Interviewer: A phenylalanine on a loop of Cerebellin 10 sits in the middle of this site, touched by two helices of a 93-residue minibinder.

The target sequence is: LLSSVSVKQVAFSASLLAAGSGTVGPFNTHTPLVFRRVVSNIGNAYNPHTGFFIAPVRGAYHFEFYIGAHGHGAHPTGAVLIKNGEHIFIAYEHQNSHFGSSANGATLLLEVGDVVFLRQWVNSRIFDNENHHSTFSGHLLFTM

The starting binder is: DLREYLRRIVKNLLKIYRNQDDDDDDFDILFKFLKDILKFLDRDDDDDDDDLIKILKKRLDDFDIDDDDDSSYKARWAKAIIKFLKEQIERYQ

Here is the predicted structure of the unmutated complex.
């Protein structure tokens, strides 16, 4: 029998605020969104200071993200999954009251050094508190 | 090879902002700086790795951005990118 191929272990989950309750944004430009509370960071491919996931090996990776905000007539909640500079998918919601949320996810082929992160939509607000509403997670499915 | 890895990283970082002209916000300051770093990485194929590391560390240490206004989030993020690049160089050694 062929020996099994050794699989590199890469996975992370992070929520938006390091502590407490608050809202990120609004900003007058599309702005990198940094998830500061690390729940797991196996393989150390996610950086909670830059907000970047950087692929350490070529492979298929899965990402998902969840955002929410208290409603505001002038400010949506929105974040875009970006690969290097390419808009992949958006999570977006806008209502004038209550609390709204949105989520999305993607499976991507990444090369070594590819940068994946969330970009906060211009003029939007994203909320979090000790219940950890707004999150970013990803993991390697298999090497290629 | 540190030079190729850093070139790849810096190129990918520059793609993050490619839809905006160079303007006057903190992201523009960072990305103009990264463009200069990429030009440096492209020019000196014959440099000794020790010399490359020394020059890159100096350039990254010299990066300066004002973070004392209401938009300091962007400036602090830019500093985090610079710190990240310094850490990549350290791991190479």
């Amino acid at each position: 029998l062929l020996s099994s191929v050794s699989v590199k272990q890469v996975a992370f989950s992070a929520s938006l605020l390091a502590a407490g309750s608050g809202t990120v944004g609004p900003f007058n430009t599309h702005t990198p969104l940094v998830f500061r509370r690390v729940v797991s960071n196996i393989g150390n491919a996610y950086n909670p200071h830059t907000g970047f996931f950087i692929a350490p090996v070529r492979g298929a990776y899965h990402f998902e993200f969840y955002i929410g905000a208290h409603g505001h007539g002038a400010h949506p909640t929105g974040a875009v999954l970006i690969k290097n500079g390419e808009h992949i998918f958006i999570a977006y919601e806008h209502q004038n009251s209550h609390f709204g949320s949105s989520a999305n996810g993607a499976t991507l082929l990444l090369e070594v050094g590819d940068v994946v992160f969330l970009r906060q939509w211009v003029n939007s607000r994203i909320f979090d508190n000790e219940n950890h509403h707004s999150t970013f997670s990803g993991h390697l499915l298999f090497t290629m | 090879d540190l030079r190729e890895y850093l070139r790849r990283i810096v190129k990918n970082l520059l793609k993050i902002y490619r839809n905006q002209d160079d303007d006057d916000d903190d992201f523009d300051i960072l990305f103009k700086f990264l463009k200069d770093i990429l030009k440096f990485l492209d020019r000196d194929d014959d440099d000794d790795d020790d010399d490359l590391i020394k020059i890159l560390k100096k350039r990254l240490d010299d990066f300066d951005i004002d973070d004392d206004d209401d938009s300091s989030y962007k400036a602090r993020w830019a500093k985090a990118i610079i710190k990240f690049l310094k850490e990549q160089i350290e791991r190479y050694q």

How do they meet?

Designer: All structures and binding effects here come from computation rather than experiment. That residue, target Phe52, meets binder Leu13 and Ile16 from helix 1, and Trp77 and Ile81 from helix 4. Helix 1 also reaches target Ile54, Asn84 and Gly113, while helix 4 lies against the target loop around Pro32.

Interviewer: What do the binder substitutions p.Lys15Arg, p.Tyr73Val and p.Lys74Glu do?

Designer: This mutant is predicted to bind worse than the start. In helix 4, valine loses tyrosine's packing against target Phe27 and Thr31 and its hydrogen bond to the Pro32 backbone, a plausible cost. Binder Glu74 loses a faint contact, while Arg15 still meets target Asn84.

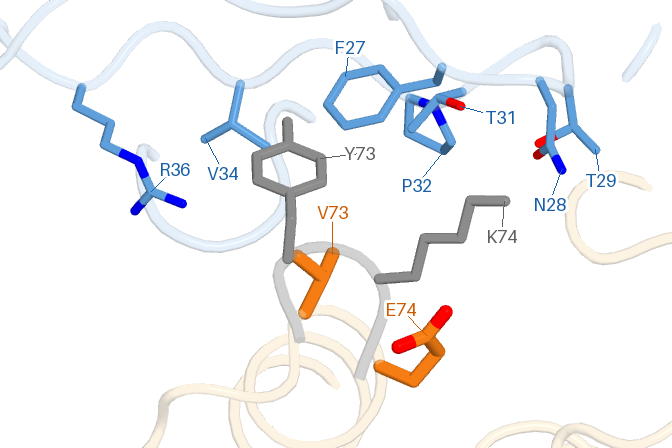
Around p.Tyr73Val and p.Lys74Glu, old side chains are gray, new ones orange, and target residues, including Phe27, Thr31 and Pro32, blue. Only one of the repeated predictions is pictured each time, with dashes for its possible hydrogen bonds; the text goes by what most predictions agree on, which may be fewer bonds.

Interviewer: And p.Tyr5Trp with p.Leu52Ile?

Designer: The pair is computed to be favorable and carries forward. In helix 1, Tyr5 has no stable contact, whereas tryptophan reaches target Ile54, Val112 and Gly113. Its larger ring probably covers more nonpolar surface, although binder Ile52, away from the interface in helix 3, could also contribute.

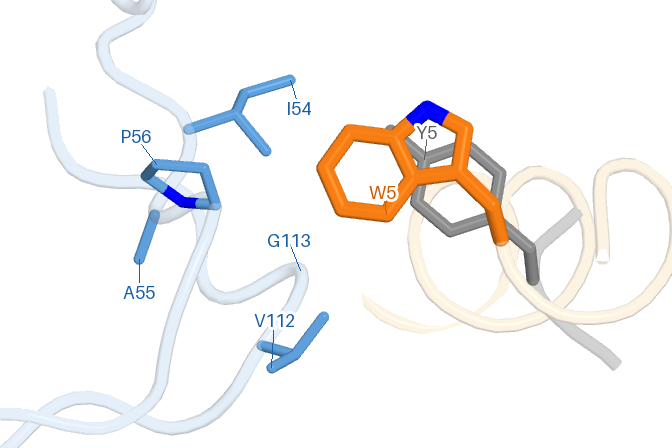
Binder p.Tyr5Trp is shown with target Ile54, Val112 and Gly113.

Interviewer: What about p.Trp5Tyr, p.Leu13Trp, p.Trp77Leu and p.Glu87His?

Designer: It ranks worse than the best design so far, and docks differently. Binder Tyr5 keeps target Val112 and bonds to the Pro56 backbone, but loses Ile54 and Gly113. Binder position 13 leaves target Phe52 for Gly113, perhaps because tryptophan fits the original arrangement poorly.

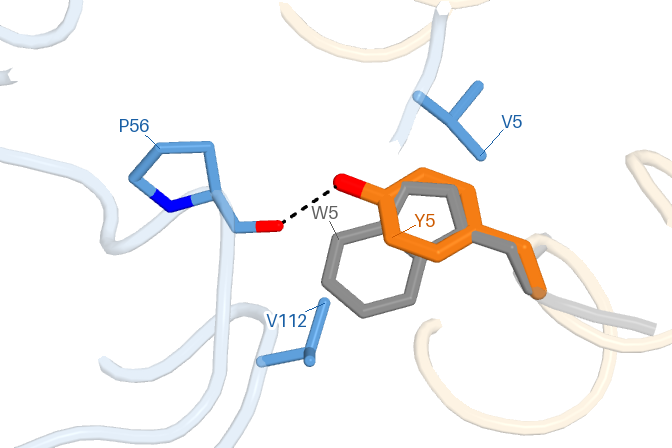
With the old binder overlaid on the new pose, p.Trp5Tyr appears beside target Pro56 and Val112.

Interviewer: How do p.Ile16Val, p.Asp22Ala, p.Phe84Trp and p.Glu87Leu fare?

Designer: The modelled interaction gets much weaker. The shorter Val16 keeps its backbone hydrogen bonds but loses target Phe52 and Val115. In helix 4, Trp84 adds target Asn47 and Thr50, while binder Trp5 comes off target Ile54. Either packing change could matter.

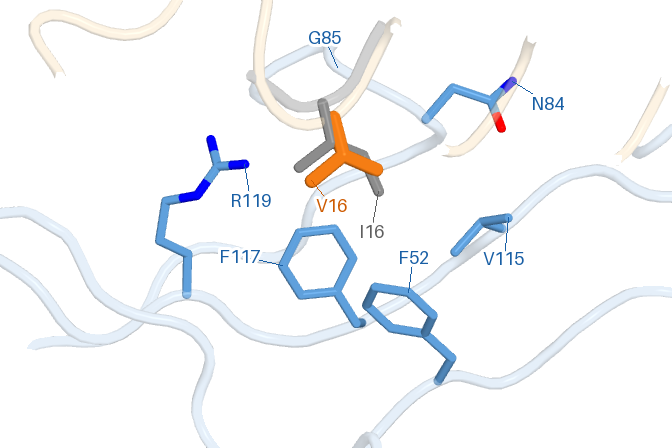
Target Phe52, Asn84, Val115 and Phe117 are drawn around p.Ile16Val.

Interviewer: What happens with p.Ile9Ala and p.Asp36Glu?

Designer: They rank far worse, with no reliable placement of the binder. Ile9 in helix 1 normally rests against target Ile54, and alanine may be too short to replace it. Binder Asp36, in helix 2, has no stable contact to lose, but its effect isn't separated.

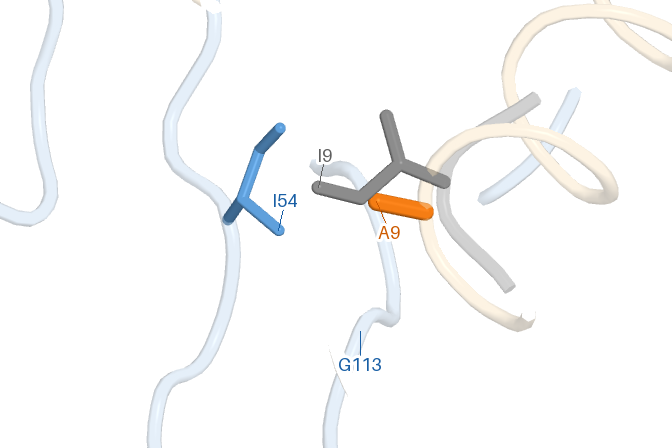
Binder p.Ile9Ala appears with target Ile54 and Gly113.

Interviewer: And p.Asn12Gln, p.Lys74Ser and p.Ile81Tyr?

Designer: This mutant is predicted to bind much worse. The binder shifts, and Gln12 lacks asparagine's hydrogen bond to the target Gly113 backbone, perhaps because its amide extends too far. Binder Tyr81 loses target Thr50 and Phe52, and Ser74 drops the bond to target Thr29.

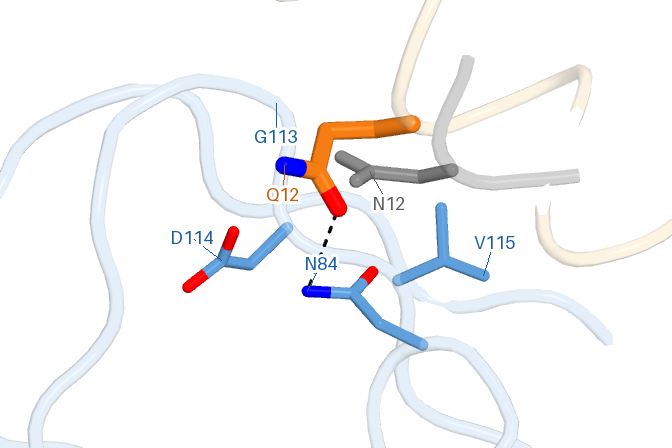
Binder p.Asn12Gln is drawn beside target Asn84, Gly113 and Asp114.

Interviewer: What of p.Tyr73Val with p.Ala80Asn, both in helix 4?

Designer: That combination is computed to be unfavorable. Val73 still touches target Phe27 but gives up Thr31 and the Pro32 backbone bond. The binder's own Phe27, in helix 2, also leaves target Pro32. A new bond from binder Asn80 to the target His49 backbone apparently doesn't compensate.

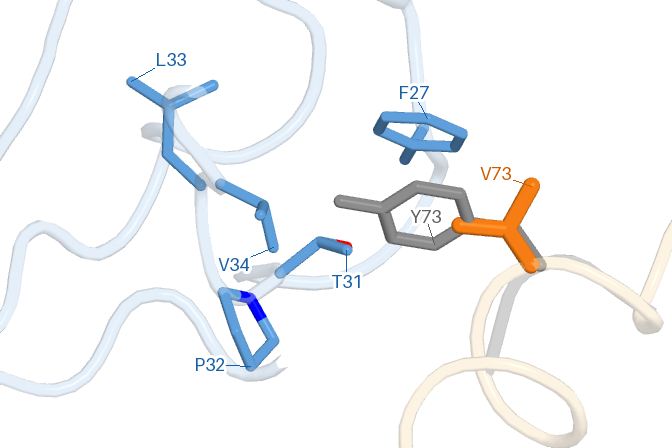
Target Phe27, Thr31 and Pro32 accompany p.Tyr73Val.

Interviewer: How about p.Tyr17Phe, p.Asp23Gln and p.Ala75Val?

Designer: The modelled interaction gets stronger, so all three are kept. None of the new side chains holds a target contact, and the old Tyr17 only grazes target Pro32. Elsewhere, binder Ile9 gains target Gly113, and binder Tyr73 bonds to the target Val34 backbone. The effect seems indirect, and the contacts don't identify its source.

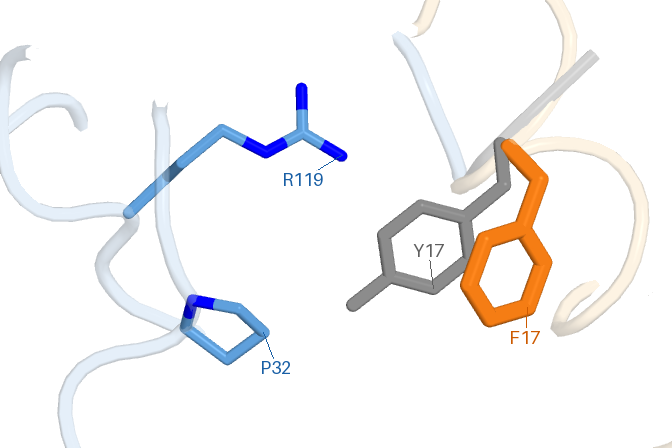
Binder p.Tyr17Phe is shown with target Pro32 and Arg119.

Interviewer: What do p.Arg8Glu and p.Leu13Tyr do in helix 1?

Designer: They rank far worse. Tyr13 leaves target Phe52 for Gly113 and Val115, and the shifted binder loses two points of packing on target Ile54, from its Trp5 and Ile9. Glu8 loses only a light touch on target Val112, though it also reverses a charge.

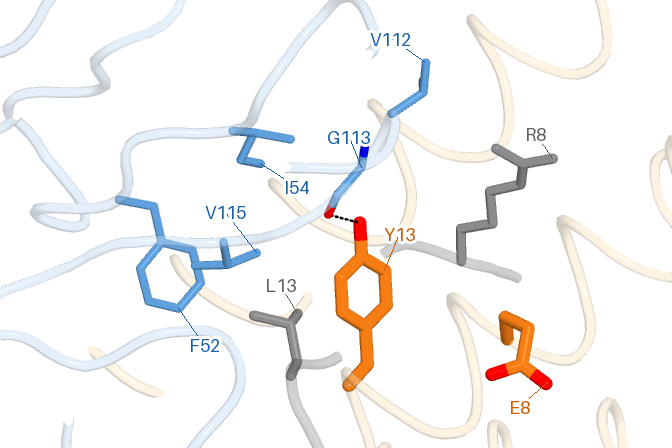
Binder p.Leu13Tyr and p.Arg8Glu appear with target Phe52, Val112, Gly113 and Val115.

Interviewer: And p.Leu2Ala, p.Gln20Met, p.Tyr73Pro and p.Trp77Leu?

Designer: Predicted binding is about unchanged, and they aren't adopted. Pro73 loses all of tyrosine's contacts, and Leu77 loses target Phe52 and the Thr50 backbone bond. New contacts may offset this, including the binder's loop residue Met20 against target Pro32 and binder Trp5 against target Pro56.

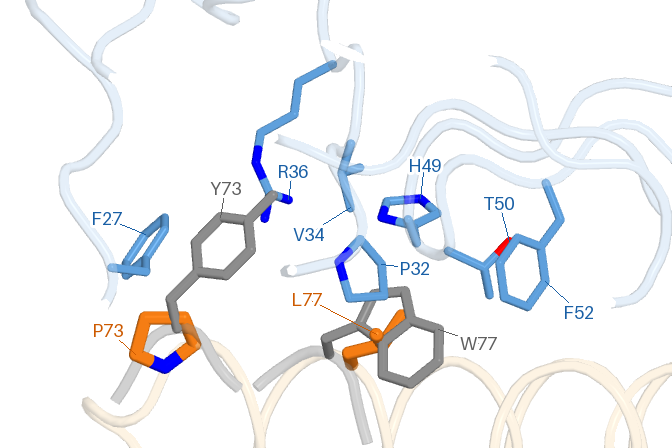
Target Phe27, Pro32, Thr50 and Phe52 are drawn with p.Trp77Leu and p.Tyr73Pro.

Interviewer: What about p.Ile16Leu with p.Ala80Leu?

Designer: The pair is computed to be strongly unfavorable, and yields no dependable complex. Binder Ile16 normally fits against target Phe52 and Phe117, and Ala80 against target His49. Altered branching at the first or extra bulk at the second might spoil the fit.

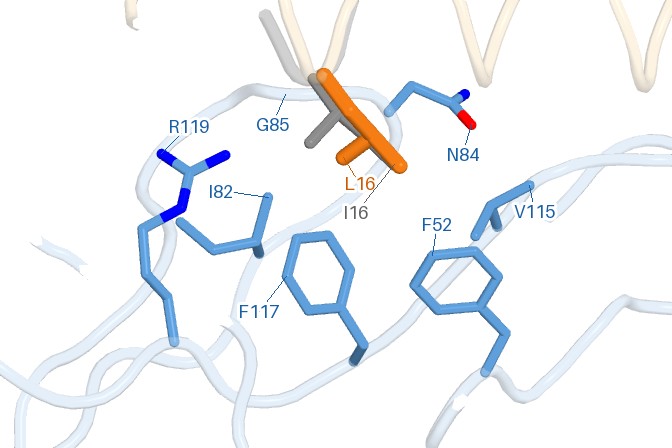
Binder p.Ile16Leu is shown among target Phe52, Asn84, Phe117 and Arg119.

Interviewer: How do p.Arg8Lys, p.Asn12Gly, p.Ile16Val and p.Ile81Ala compare?

Designer: They are predicted to bind far worse, with the binder's position uncertain. Glycine removes the side chain that bonds to target Gly113 and may loosen helix 1. Binder positions 16 and 81 both shrink, presumably leaving target Phe52 less covered.

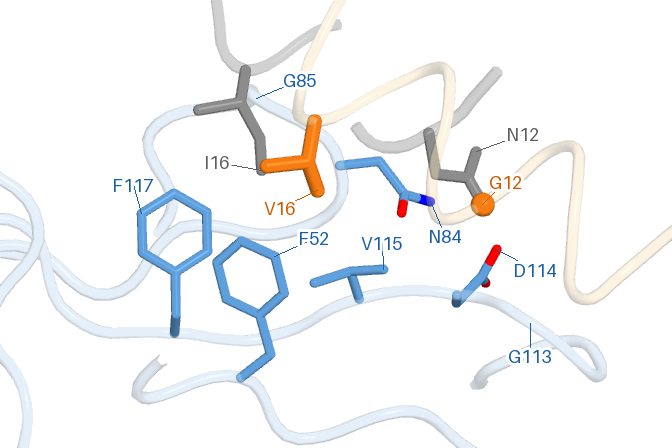
Binder p.Ile16Val and p.Asn12Gly appear beside target Phe52, Asn84 and Gly113.

Interviewer: What if p.Leu13Tyr comes with p.Ile16Val?

Designer: It ranks about level, so the best design so far stays. Here Tyr13 keeps target Phe52 and adds Ile54 and Val115, while Val16 retains target Phe52 and Phe117. Neither substitution is therefore always harmful. The smaller residue may make room for the larger, one helical turn away.

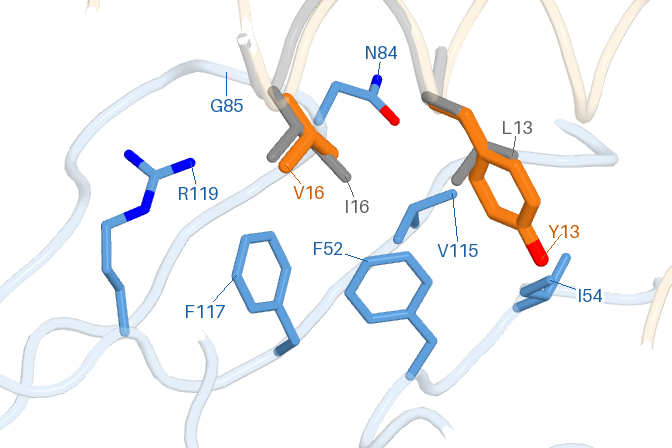
Target Phe52, Ile54, Val115 and Phe117 accompany p.Ile16Val and p.Leu13Tyr.

Interviewer: And p.Lys15Leu, p.Ile16Leu and p.Phe27Asp?

Designer: The modelled interaction becomes far weaker. Leu15 still meets target Asn84, but Leu16 loses its backbone bond to that residue, despite keeping its packing. Binder Asp27 no longer touches target Pro32, whose nonpolar ring probably suits phenylalanine better than a carboxylate.

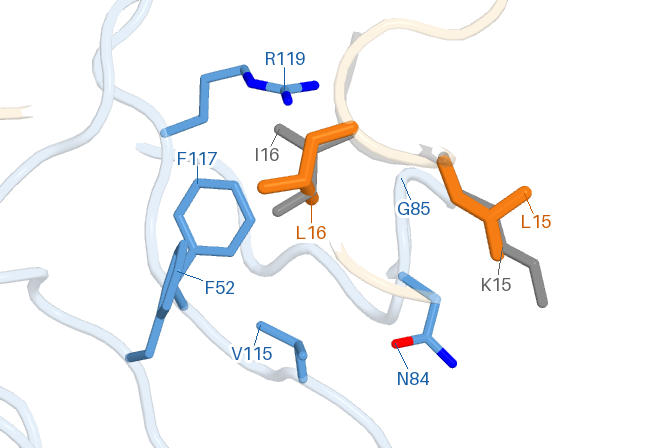
Binder p.Ile16Leu and p.Lys15Leu are drawn with target Phe52, Asn84 and Phe117.

Interviewer: What comes of p.Trp5Phe, p.Leu13Ile, p.Asp51Lys and p.Ile81Val?

Designer: This mutant is predicted to bind better and becomes the best design so far. Ile13 and Val81 both keep target Phe52, though Val81 loses Thr50. Phe5 retains only target Val112, and Lys51 in helix 3 has no lasting contact. Binder Asn12 gains target Val115, and Tyr73 gains target Val24. Smaller side chains may let the helices settle differently, but contacts alone don't explain the gain.

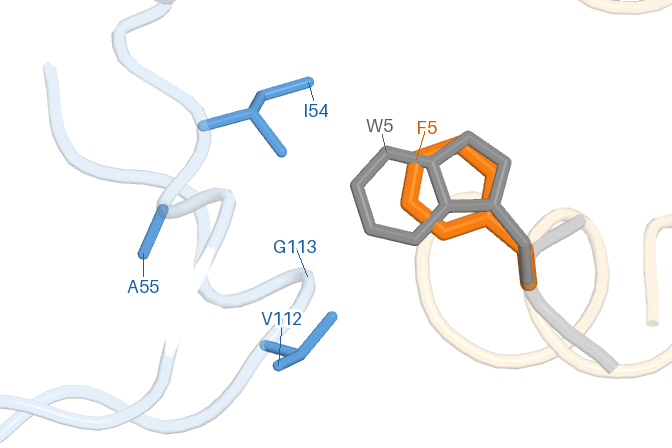
Binder p.Trp5Phe appears with target Ile54, Val112 and Gly113.

Interviewer: How about p.Asp24Glu and p.Phe84Trp?

Designer: They rank worse. Trp84 keeps target Ile54 and adds Asn47, but binder Val81 loses target Phe52 and Lys74 loses target Phe27. The bigger ring may nudge helix 4 away. In a binder loop, Glu24 loses only marginal contacts.

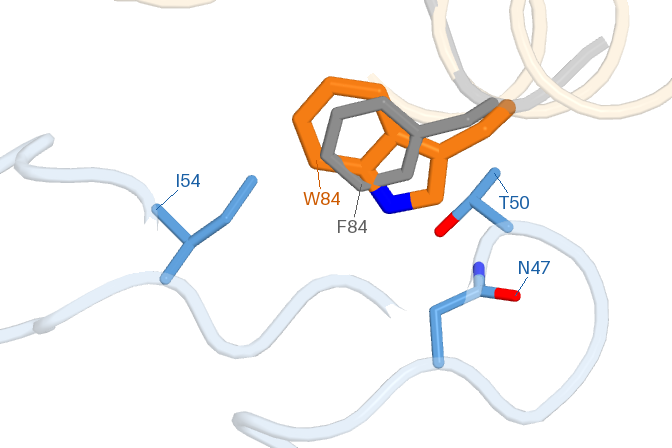
Target Asn47, Thr50 and Ile54 are shown around p.Phe84Trp.

Interviewer: And p.Asn12Tyr, p.Trp77Tyr and p.Phe84Ser?

Designer: Together they are computed to be highly unfavorable. Tyr77 preserves tryptophan's contacts and adds target Val34, so suspicion falls on the others: Tyr12 loses the bond to target Gly113, and the small, polar Ser84 leaves target Ile54. Binder Tyr73 also loses its bond to target Pro32.

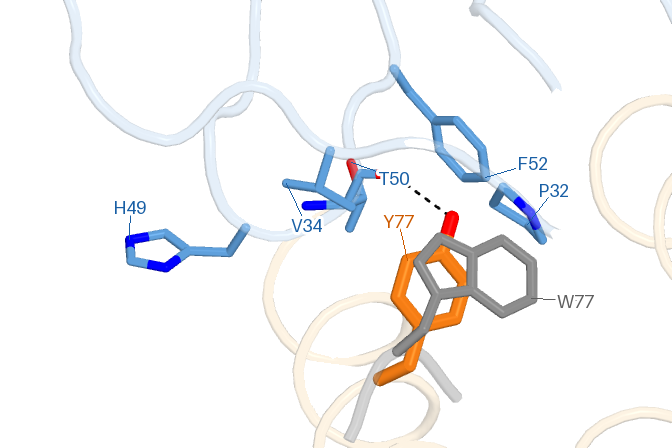
Binder p.Trp77Tyr is drawn with target Pro32, Val34, Thr50 and Phe52.

Interviewer: What about p.Asn12Tyr, p.Lys74Glu, p.Val81Ala and p.Glu87Ala?

Designer: The mutant ranks far worse, and no trustworthy arrangement emerges. It replaces binder Asn12, which bonds to target Gly113, and Lys74, which bonds to target Asn28 and Thr29, while trimming Val81 beside target Phe52. Any of these could contribute.

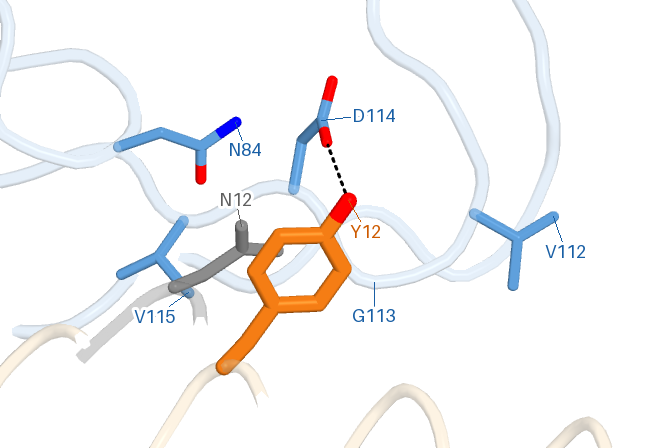
Binder p.Asn12Tyr appears beside target Asn84, Gly113 and Val115.

Interviewer: Which design is best overall?

Designer: The one carrying p.Tyr5Phe, p.Leu13Ile, p.Tyr17Phe, p.Asp23Gln, p.Asp51Lys, p.Leu52Ile, p.Ala75Val and p.Ile81Val. It is predicted to bind far better than the start, with a confidently modelled interface.

Its sequence is: DLREFLRRIVKNILKIFRNQDDQDDDFDILFKFLKDILKFLDRDDDDDDDKIIKILKKRLDDFDIDDDDDSSYKVRWAKAVIKFLKEQIERYQ

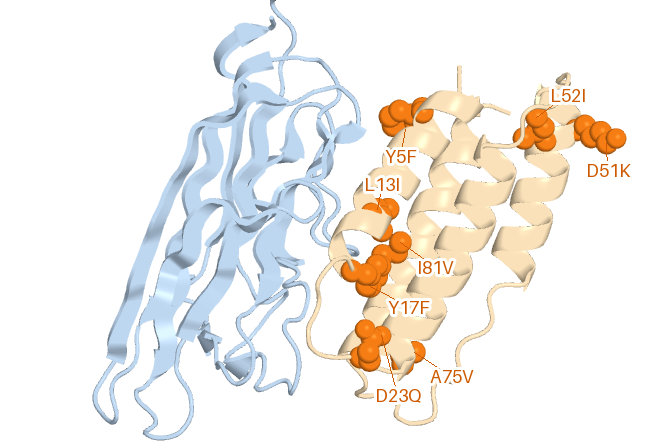
The whole final complex shows the target in pale blue and the binder in pale orange, with side chains that differ from the start as orange spheres.

Interviewer: So what does this target want from a binder?

Designer: The predictions favor nonpolar cover for target Phe52, from medium, branched side chains at binder positions 13, 16 and 81, alongside Trp77. They favor binder Ile9 and Phe84 against target Ile54, an aromatic ring at position 5 near target Val112, and a small Ala80 against target His49. For hydrogen bonds, they favor binder Asn12 at the target Gly113 backbone, with Tyr73 and Lys74 along the target's Pro32 loop, although Tyr73 and Trp77 are replaceable in one combination.

They disfavor mutants that replace binder Asn12, cut Ile9 or position 81 to alanine, or carry Leu16, Asp27, Val73, Tyr81 or Trp84. Each of these comes with other substitutions, so the warnings apply most firmly to those combinations.